The starting design is a nanobody (VHH) that rests all three of its CDR loops against a helical face of the target, a bacteriocin immunity protein from Companilactobacillus suantsaicola. Every structure and effect on binding described here comes from prediction, not from laboratory measurement.

Target sequence: MIKEVFMNQKEREKLMMDRLSKTYSDPEVKQDKQLSELILKAATDVDNGDDCNMVSSRLCRSMSLHAVLLNNENKSLPKAGLDLYNEIVHQKNIYDGIATAAFLSGIWFN

Starting design: QVQLVESGGGLVQAEGSLRLSCLVSGDVDDYNPMGWYRQAPGKQREFVARIFSENFIDYADSVRGRFTISKDNSKKTLYLQMGSLQPEDTAVYYCRLREDPIYWGQGTQVTVSS

The predicted pose of the binder on its target:
């Protein structure tokens, strides 16, 4: 069982911030200004109190679009950026599964 | 238990400079974002600057280029170097630490006269 399934909101925010900070400091990421700006925006949104899952979803969508645009120029995301994307998608899938189970459990009154 | 204590506020002429300090007491992870906010009379508290880690910094547009946030982890102190101060910078400045719960300092008054 993945420990991320049992994290509370504070723990999820700390993990997200740690991942964003690590990725932002990567030299190849720093050379990708669009990606750097996406990472800064995500960190700012979490610090402003936005829901961590919503921030992750927005970041994933923006990174996916950026990756497509890079591919049109025969470029790709830096490895640290790809690692960040994969970690966020994995976390999102865990929480989507938990939310679905909680919704189904709550359909029954009493 | 965490406490934040601001200092360095005061009265200064327009175009002047001030350096604010925020001393953190208690055990806090180095990864916790810290920031400066301000509240002018009759206005809501507004964001000024925040630091996530070294060189990972966000500024409000109104202060970008004039203010510099920094942190000295060995001294457990957050700084705000304010330059080119204008009367509209007059406010109570608050230090903020994002934790659970969020911690705020008591504030320090900055007054810029024309």
């Amino acid at each position: 069982m993945i420990k991320e399934v049992f994290m509370n909101q504070k723990e999820r925010e700390k993990l997200m911030m740690d991942r964003l900070s690590k990725t932002y400091s990567d030299p190849e990421v720093k050379q990708d200004k669009q990606l750097s700006e996406l990472i800064l925006k995500a960190a700012t949104d979490v610090d402003n109190g936005d829901d961590c899952n919503m921030v992750s979803s927005r970041l994933c969508r923006s990174m996916s679009l950026h990756a497509v645009l890079l591919n049109n120029e025969n470029k790709s995301l830096p490895k640290a950026g790809l690692d960040l994307y994969n970690e966020i998608v994995h976390q999102k899938n865990i929480y989507d599964g938990i939310a679905t189970a909680a919704f189904l459990s709550g359909i029954w009154f009493n | 238990q965490v406490q934040l204590v601001e200092s360095g506020g005061g009265l200064v002429q327009a175009e002047g400079s001030l350096r604010l300090s925020c001393l953190v007491s208690g055990d806090v992870d180095d990864y916790n974002p810290m920031g400066w906010y301000r509240q002018a009379p009759g206005k809501q508290r507004e964001f000024v600057a925040r630091i996530f880690s070294e060189n990972f910094i966000d500024y409000a547009d109104s202060v970008r280029g004039r203010f510099t946030i920094s942190k000295d982890n060995s001294k457990k102190t957050l700084y705000l170097q304010m330059g080119s101060l204008q009367p509209e910078d007059t406010a109570v400045y608050y230090c903020r630490l994002r934790e659970d719960p969020i911690y705020w300092g008591q504030g320090t008054q900055v007054t810029v006269s024309s």

Residues are numbered sequentially along each chain, not by an antibody scheme. In CDR1, D29 pairs with target K14, and Y31 lies against target D18. In CDR2, F52 and F56 cover a largely nonpolar patch that includes target M17, Y24, L40 and A43, while R50 forms a salt bridge with target D47. In CDR3, R96 also pairs with target D47, R98 with target E13, and E99 with target K10.

Each design mutates the working design, meaning the best so far, and is compared with it.

## Design 1: R98F

What does R98F do to the predicted strength of the complex?

Result: It weakens it. R98 in CDR3 pairs with target E13 and hydrogen-bonds to the backbone of target V46 and D47, which phenylalanine's ring cannot do. The nanobody adopts a different pose, with F98 against target M17, L20, S21, Y24, L40 and A43. This greasy contact apparently does not make up for the original arrangement, and R98 stays.

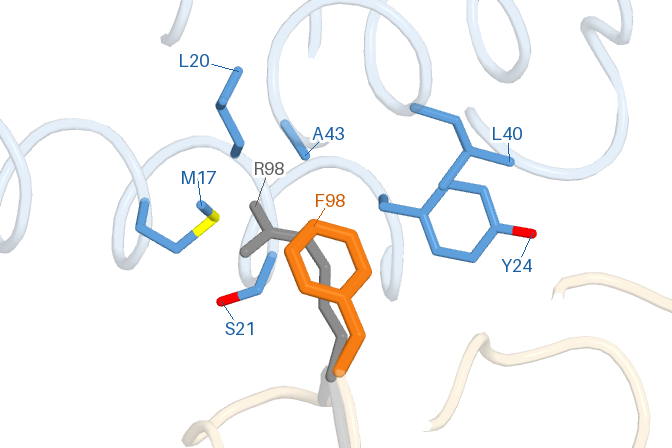
R98F with target M17, L20, S21, Y24, L40 and A43, the old binder laid onto the new pose; in close-ups the old side chain is gray, the new one orange and target residues blue. These views use one predicted model apiece and draw its polar contacts as dashes; the text counts only contacts that most of the models share.

## Design 2: Y31D+R96F

Would Y31D+R96F be expected to disrupt binding?

Result: Yes, severely, and the model finds no reliable placement for the nanobody. Y31D puts a negative charge where tyrosine lay against acidic target D18. R96F removes a salt bridge and a backbone hydrogen bond to target D47. Either could be damaging, and neither is kept.

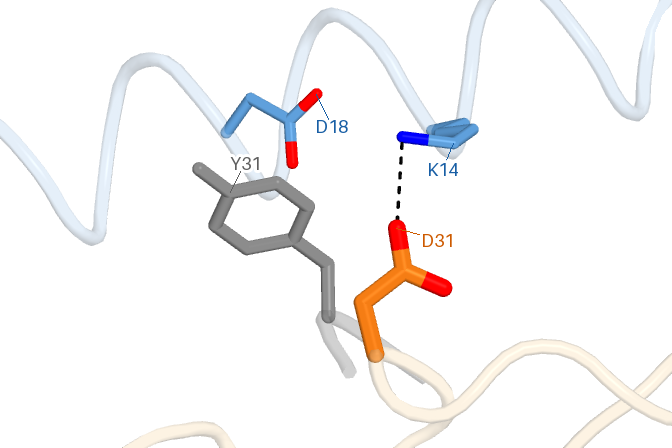
Y31D with target K14 and D18.

## Design 3: Y31L+F56L

Where does Y31L+F56L stand relative to the working design in predicted binding?

Result: Behind it. L31 has no lasting hold on the target, whereas Y31 touched target D18. In CDR2, L56 keeps most of phenylalanine's contacts but trades target I39 for L20. Binder D58 reaches target L40, but the salt bridge from D29 and hydrogen bonds from R50 and R96 disappear. The smaller leucines may fill their sites less well, though their effects cannot be separated. Both are dropped.

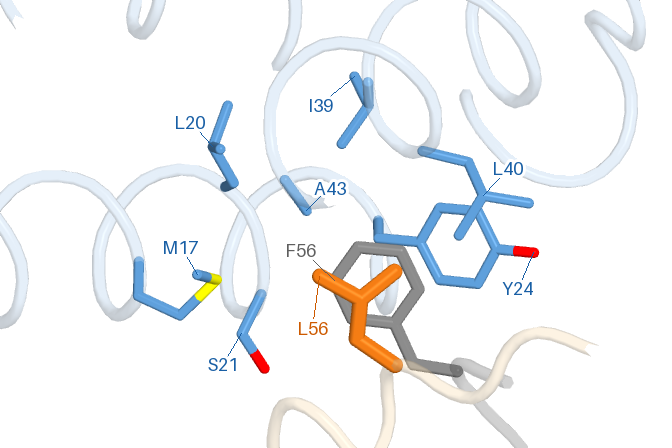
F56L with target M17, L20, S21, Y24, I39, L40 and A43.

## Design 4: F56W

If F56W went into the binder, would the modelled complex be more or less stable?

Result: Less stable. Tryptophan keeps all of phenylalanine's partners, target S21, Y24, I39, L40 and A43, and adds L20. Binder D58 touches target L40, while R98 stops packing against target D47. These contacts do not clearly explain the decline, though the larger ring may fit less comfortably. F56 stays.

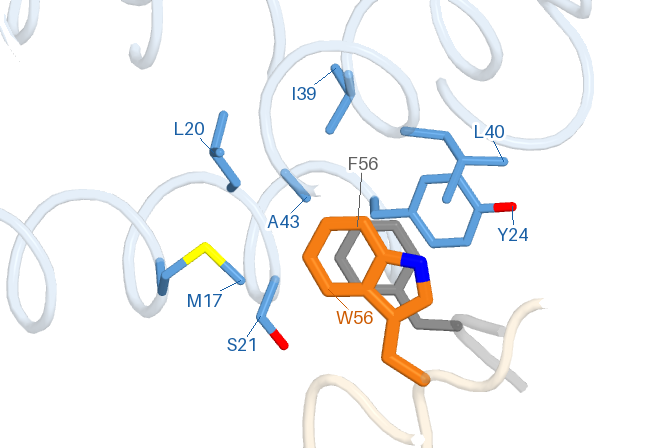
F56W with target M17, L20, S21, Y24, I39, L40 and A43.

## Design 5: R50K

Can I order R50K without expecting to lose binding?

Result: Yes, binding is predicted to hold steady. Lysine keeps the salt bridge and packing with target D47, but gives up arginine's contact with target T44 and hydrogen bond to target N48. Binder D58 gains contact with target L40. The positive charge seems to matter more than those extras. With no gain, R50 stays.

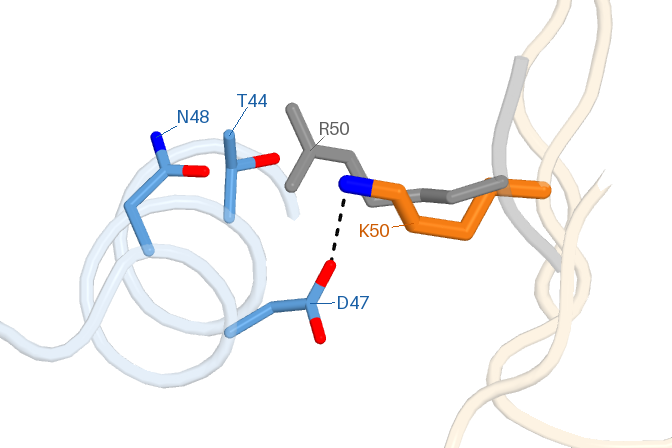
R50K with target T44, D47 and N48.

## Design 6: S53T

Rate S53T for predicted binding: helps, hurts, or neutral?

Result: Neutral. S53 in CDR2 only grazes target S21, whereas threonine packs against it and forms a hydrogen bond. Binder D58 also reaches target L40. However, D29 loses its salt bridge to target K14, R50 its bond to target N48, and R98 its packing on target D47. Gains and losses may cancel, and S53 stays.

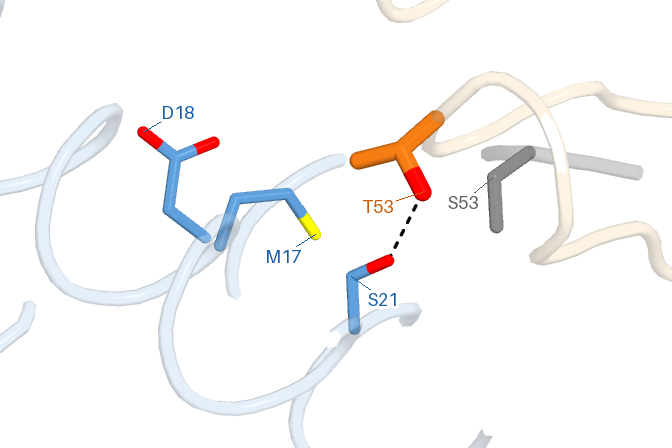
S53T with target M17, D18 and S21.

## Design 7: R96E

What does R96E do to the predicted strength of the complex?

Result: It weakens it greatly, leaving no dependable pose. R96 in CDR3 holds both the side chain and the backbone of target D47. Glutamate can make neither interaction and probably repels the aspartate. The mutation is discarded.

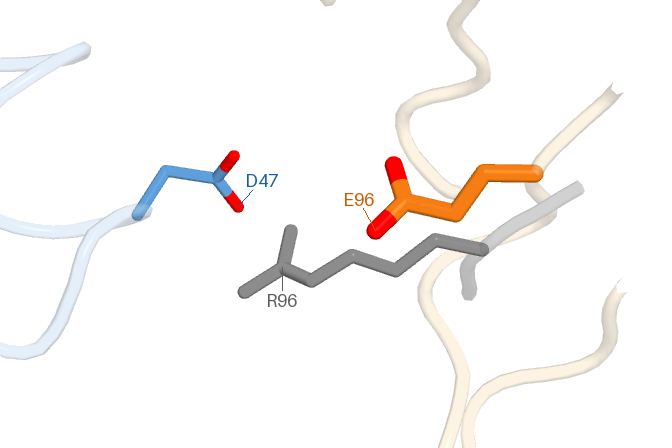
R96E with target D47.

## Design 8: R98M

Would R98M be expected to disrupt binding?

Result: Yes, badly, and the model cannot settle on a bound arrangement. Methionine is long and flexible like arginine, but cannot pair with target E13 or donate hydrogen bonds to the backbone of target V46 and D47. Together with R98F, this suggests that bulk is no substitute for charge here. R98 stays.

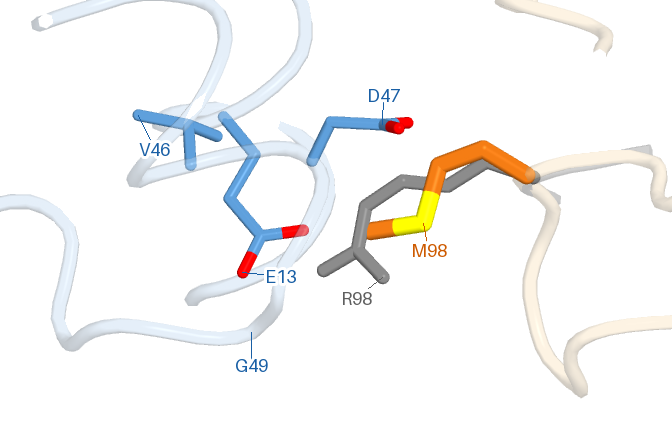
R98M with target E13, V46, D47 and G49.

## Design 9: R50G

Where does R50G stand relative to the working design in predicted binding?

Result: Far behind, with no trustworthy pose. Glycine removes the whole side chain that reached target T44, D47 and N48. Unlike lysine, it supplies neither charge nor packing, and it may also loosen the start of CDR2. It is not kept.

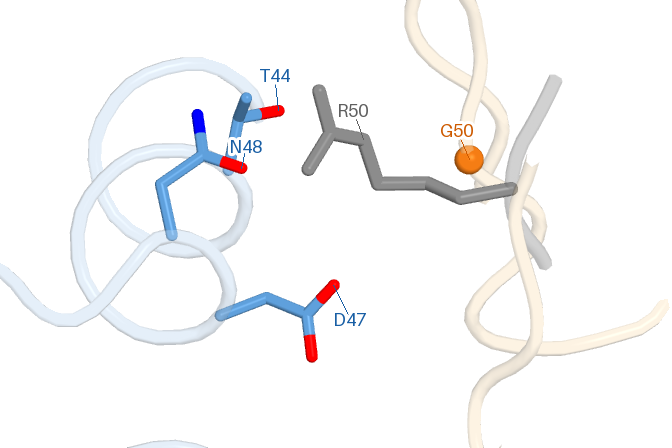
R50G with target T44, D47 and N48.

## Design 10: R98K+D100G

If R98K+D100G went into the binder, would the modelled complex be more or less stable?

Result: More stable. K98 keeps the salt bridge to target E13 and the packing on target D47, though arginine's backbone hydrogen bonds go, as does the bond from binder R50 to target N48. D100 only brushes target K10, and G100 brushes K10 and E13.

The contacts alone do not explain the gain. Removing an acid near target E13 may ease repulsion, or glycine may let CDR3 relax, but neither mutation is tested alone. Both enter the working design.

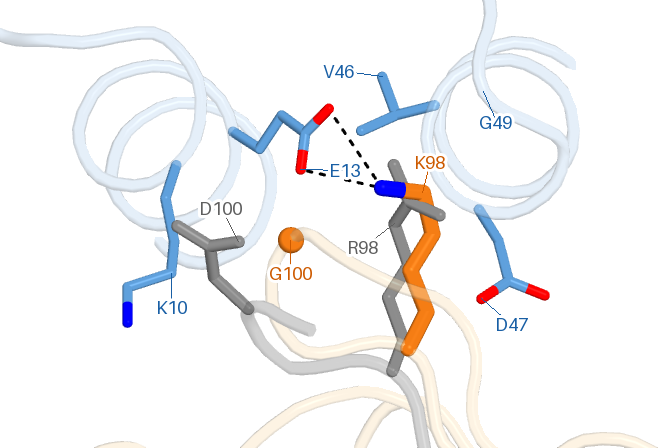
R98K+D100G with target K10, E13, V46, D47 and G49.

## Design 11: E99V+G100S

Can I order E99V+G100S without expecting to lose binding?

Result: No, binding is predicted to drop. E99 packs against target K10 and forms a salt bridge with it, while valine hardly reaches it. S100 adds contact with target K10 and a hydrogen bond to target E13, and binder R50 regains its bond to target N48. Losing the charge pair or glycine's flexibility could outweigh these additions. Neither mutation is kept.

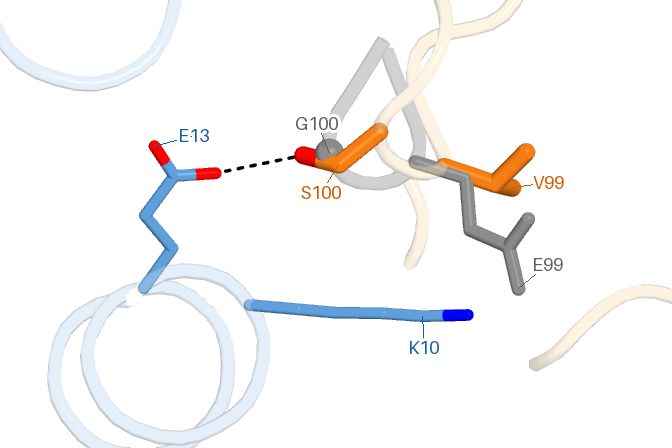
E99V+G100S with target K10 and E13.

## Design 12: P33F

Rate P33F for predicted binding: helps, hurts, or neutral?

Result: It helps. P33 in CDR1 touches target M17 and D47. Phenylalanine keeps both and extends to target E13 and V46, probably filling space that proline leaves open. Binder N32 now packs on target M17, and R50 recovers its contacts with target T44 and N48. P33F joins the working design.

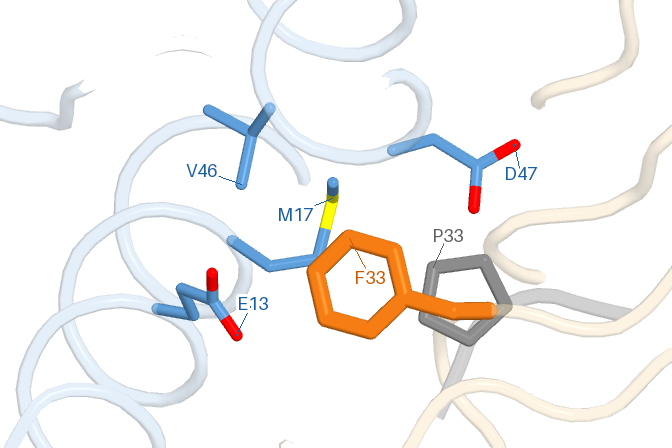
P33F with target E13, M17, V46 and D47.

## Design 13: N32Y

What does N32Y do to the predicted strength of the complex?

Result: It strengthens it. N32 in CDR1 touches target M17 and hydrogen-bonds to target D18. Tyrosine does both and also packs against D18, while binder D29 gains a salt bridge to target K10. A ring bearing a hydroxyl seems well suited to a spot where nonpolar and acidic residues meet. N32Y is carried forward.

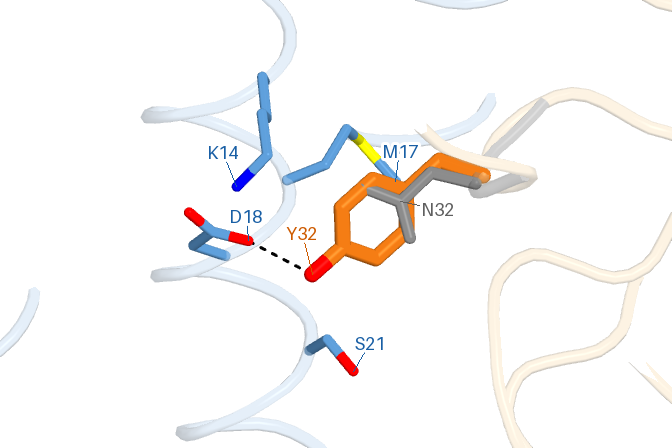
N32Y with target K14, M17, D18 and S21.

## Design 14: R50D

Would R50D be expected to disrupt binding?

Result: Yes, drastically, with no convincing placement on the target. Aspartate is short and negative, so it cannot reproduce arginine's contacts with target T44, D47 and N48, and it probably repels D47. R50 stays.

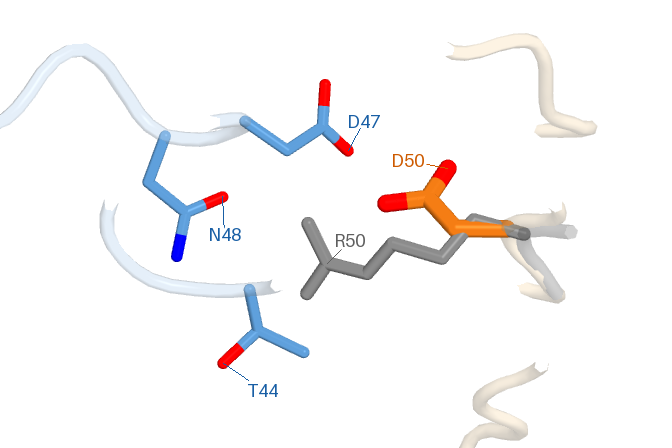
R50D with target T44, D47 and N48, the variant laid onto the earlier design's pose.

## Design 15: R50L

Where does R50L stand relative to the working design in predicted binding?

Result: Behind it. Leucine still packs against target D47 but loses the salt bridge and the contacts with target T44 and N48. Binder F52 also loses touch with target D47. Across the variants at position 50, a positive charge appears best, and nonpolar bulk seems only a partial substitute. The mutation is dropped.

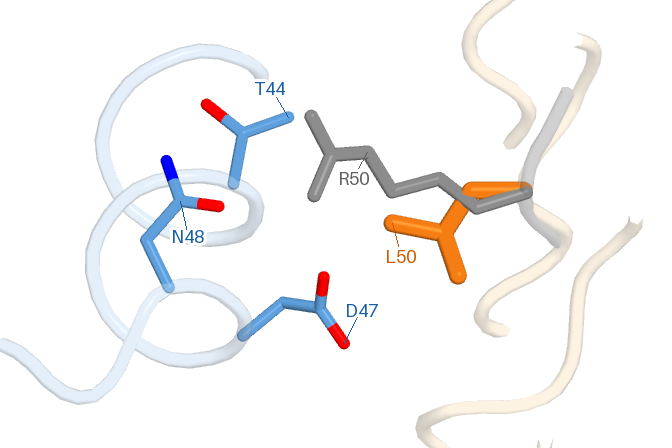
R50L with target T44, D47 and N48.

## Design 16: F52I

If F52I went into the binder, would the modelled complex be more or less stable?

Result: Much less stable. F52 in CDR2 spans target M17, L40, A43, T44 and D47, while isoleucine reaches only M17. Binder D58 picks up target L40, but CDR1 suffers: D30 loses target K14, Y32 loses target M17, and F33 loses target D47. The broad, flat ring probably helps seat the neighboring loop too. F52 stays.

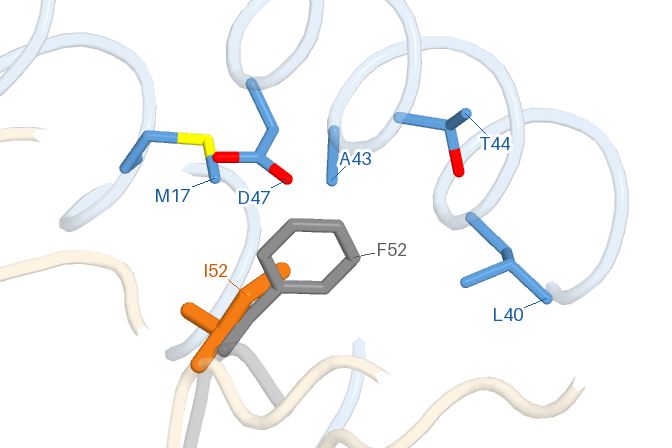
F52I with target M17, L40, A43, T44 and D47.

## What this target wants

The best design overall is design 13, carrying N32Y+P33F+R98K+D100G. It is predicted to bind far better than the starting design, and its interface is modelled with confidence.

Final design: QVQLVESGGGLVQAEGSLRLSCLVSGDVDDYYFMGWYRQAPGKQREFVARIFSENFIDYADSVRGRFTISKDNSKKTLYLQMGSLQPEDTAVYYCRLKEGPIYWGQGTQVTVSS

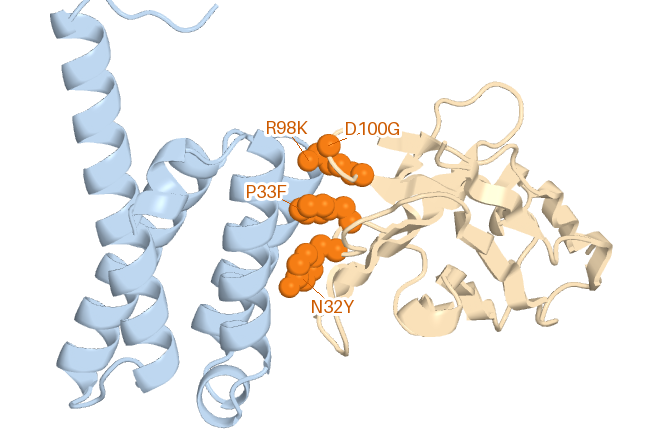
The whole final complex, with the target pale blue, the binder pale orange and side chains that differ from the start as orange spheres.

The predictions favor positive charges facing the target's acids. Target D47 pairs with binder R96 and with position 50, where arginine and lysine do about equally well. Target E13 pairs with binder position 98, which is lysine in the best design, alongside glycine at 100. Binder D29 and E99 supply opposite charges for target K10, though neither is tested alone.

They also favor aromatic rings across the nonpolar surface: binder F52 over target M17, L40 and A43, F56 beside target Y24 and I39, F33 between target M17 and V46, and Y32 where target M17 meets D18.

The predictions argue against acids at binder positions 50 and 96, uncharged side chains at 50 and 98, isoleucine at 52 and tryptophan at 56. Added contacts are not enough in themselves, and the larger side chains that pay off are those in CDR1 that extend the packing while preserving the existing interactions.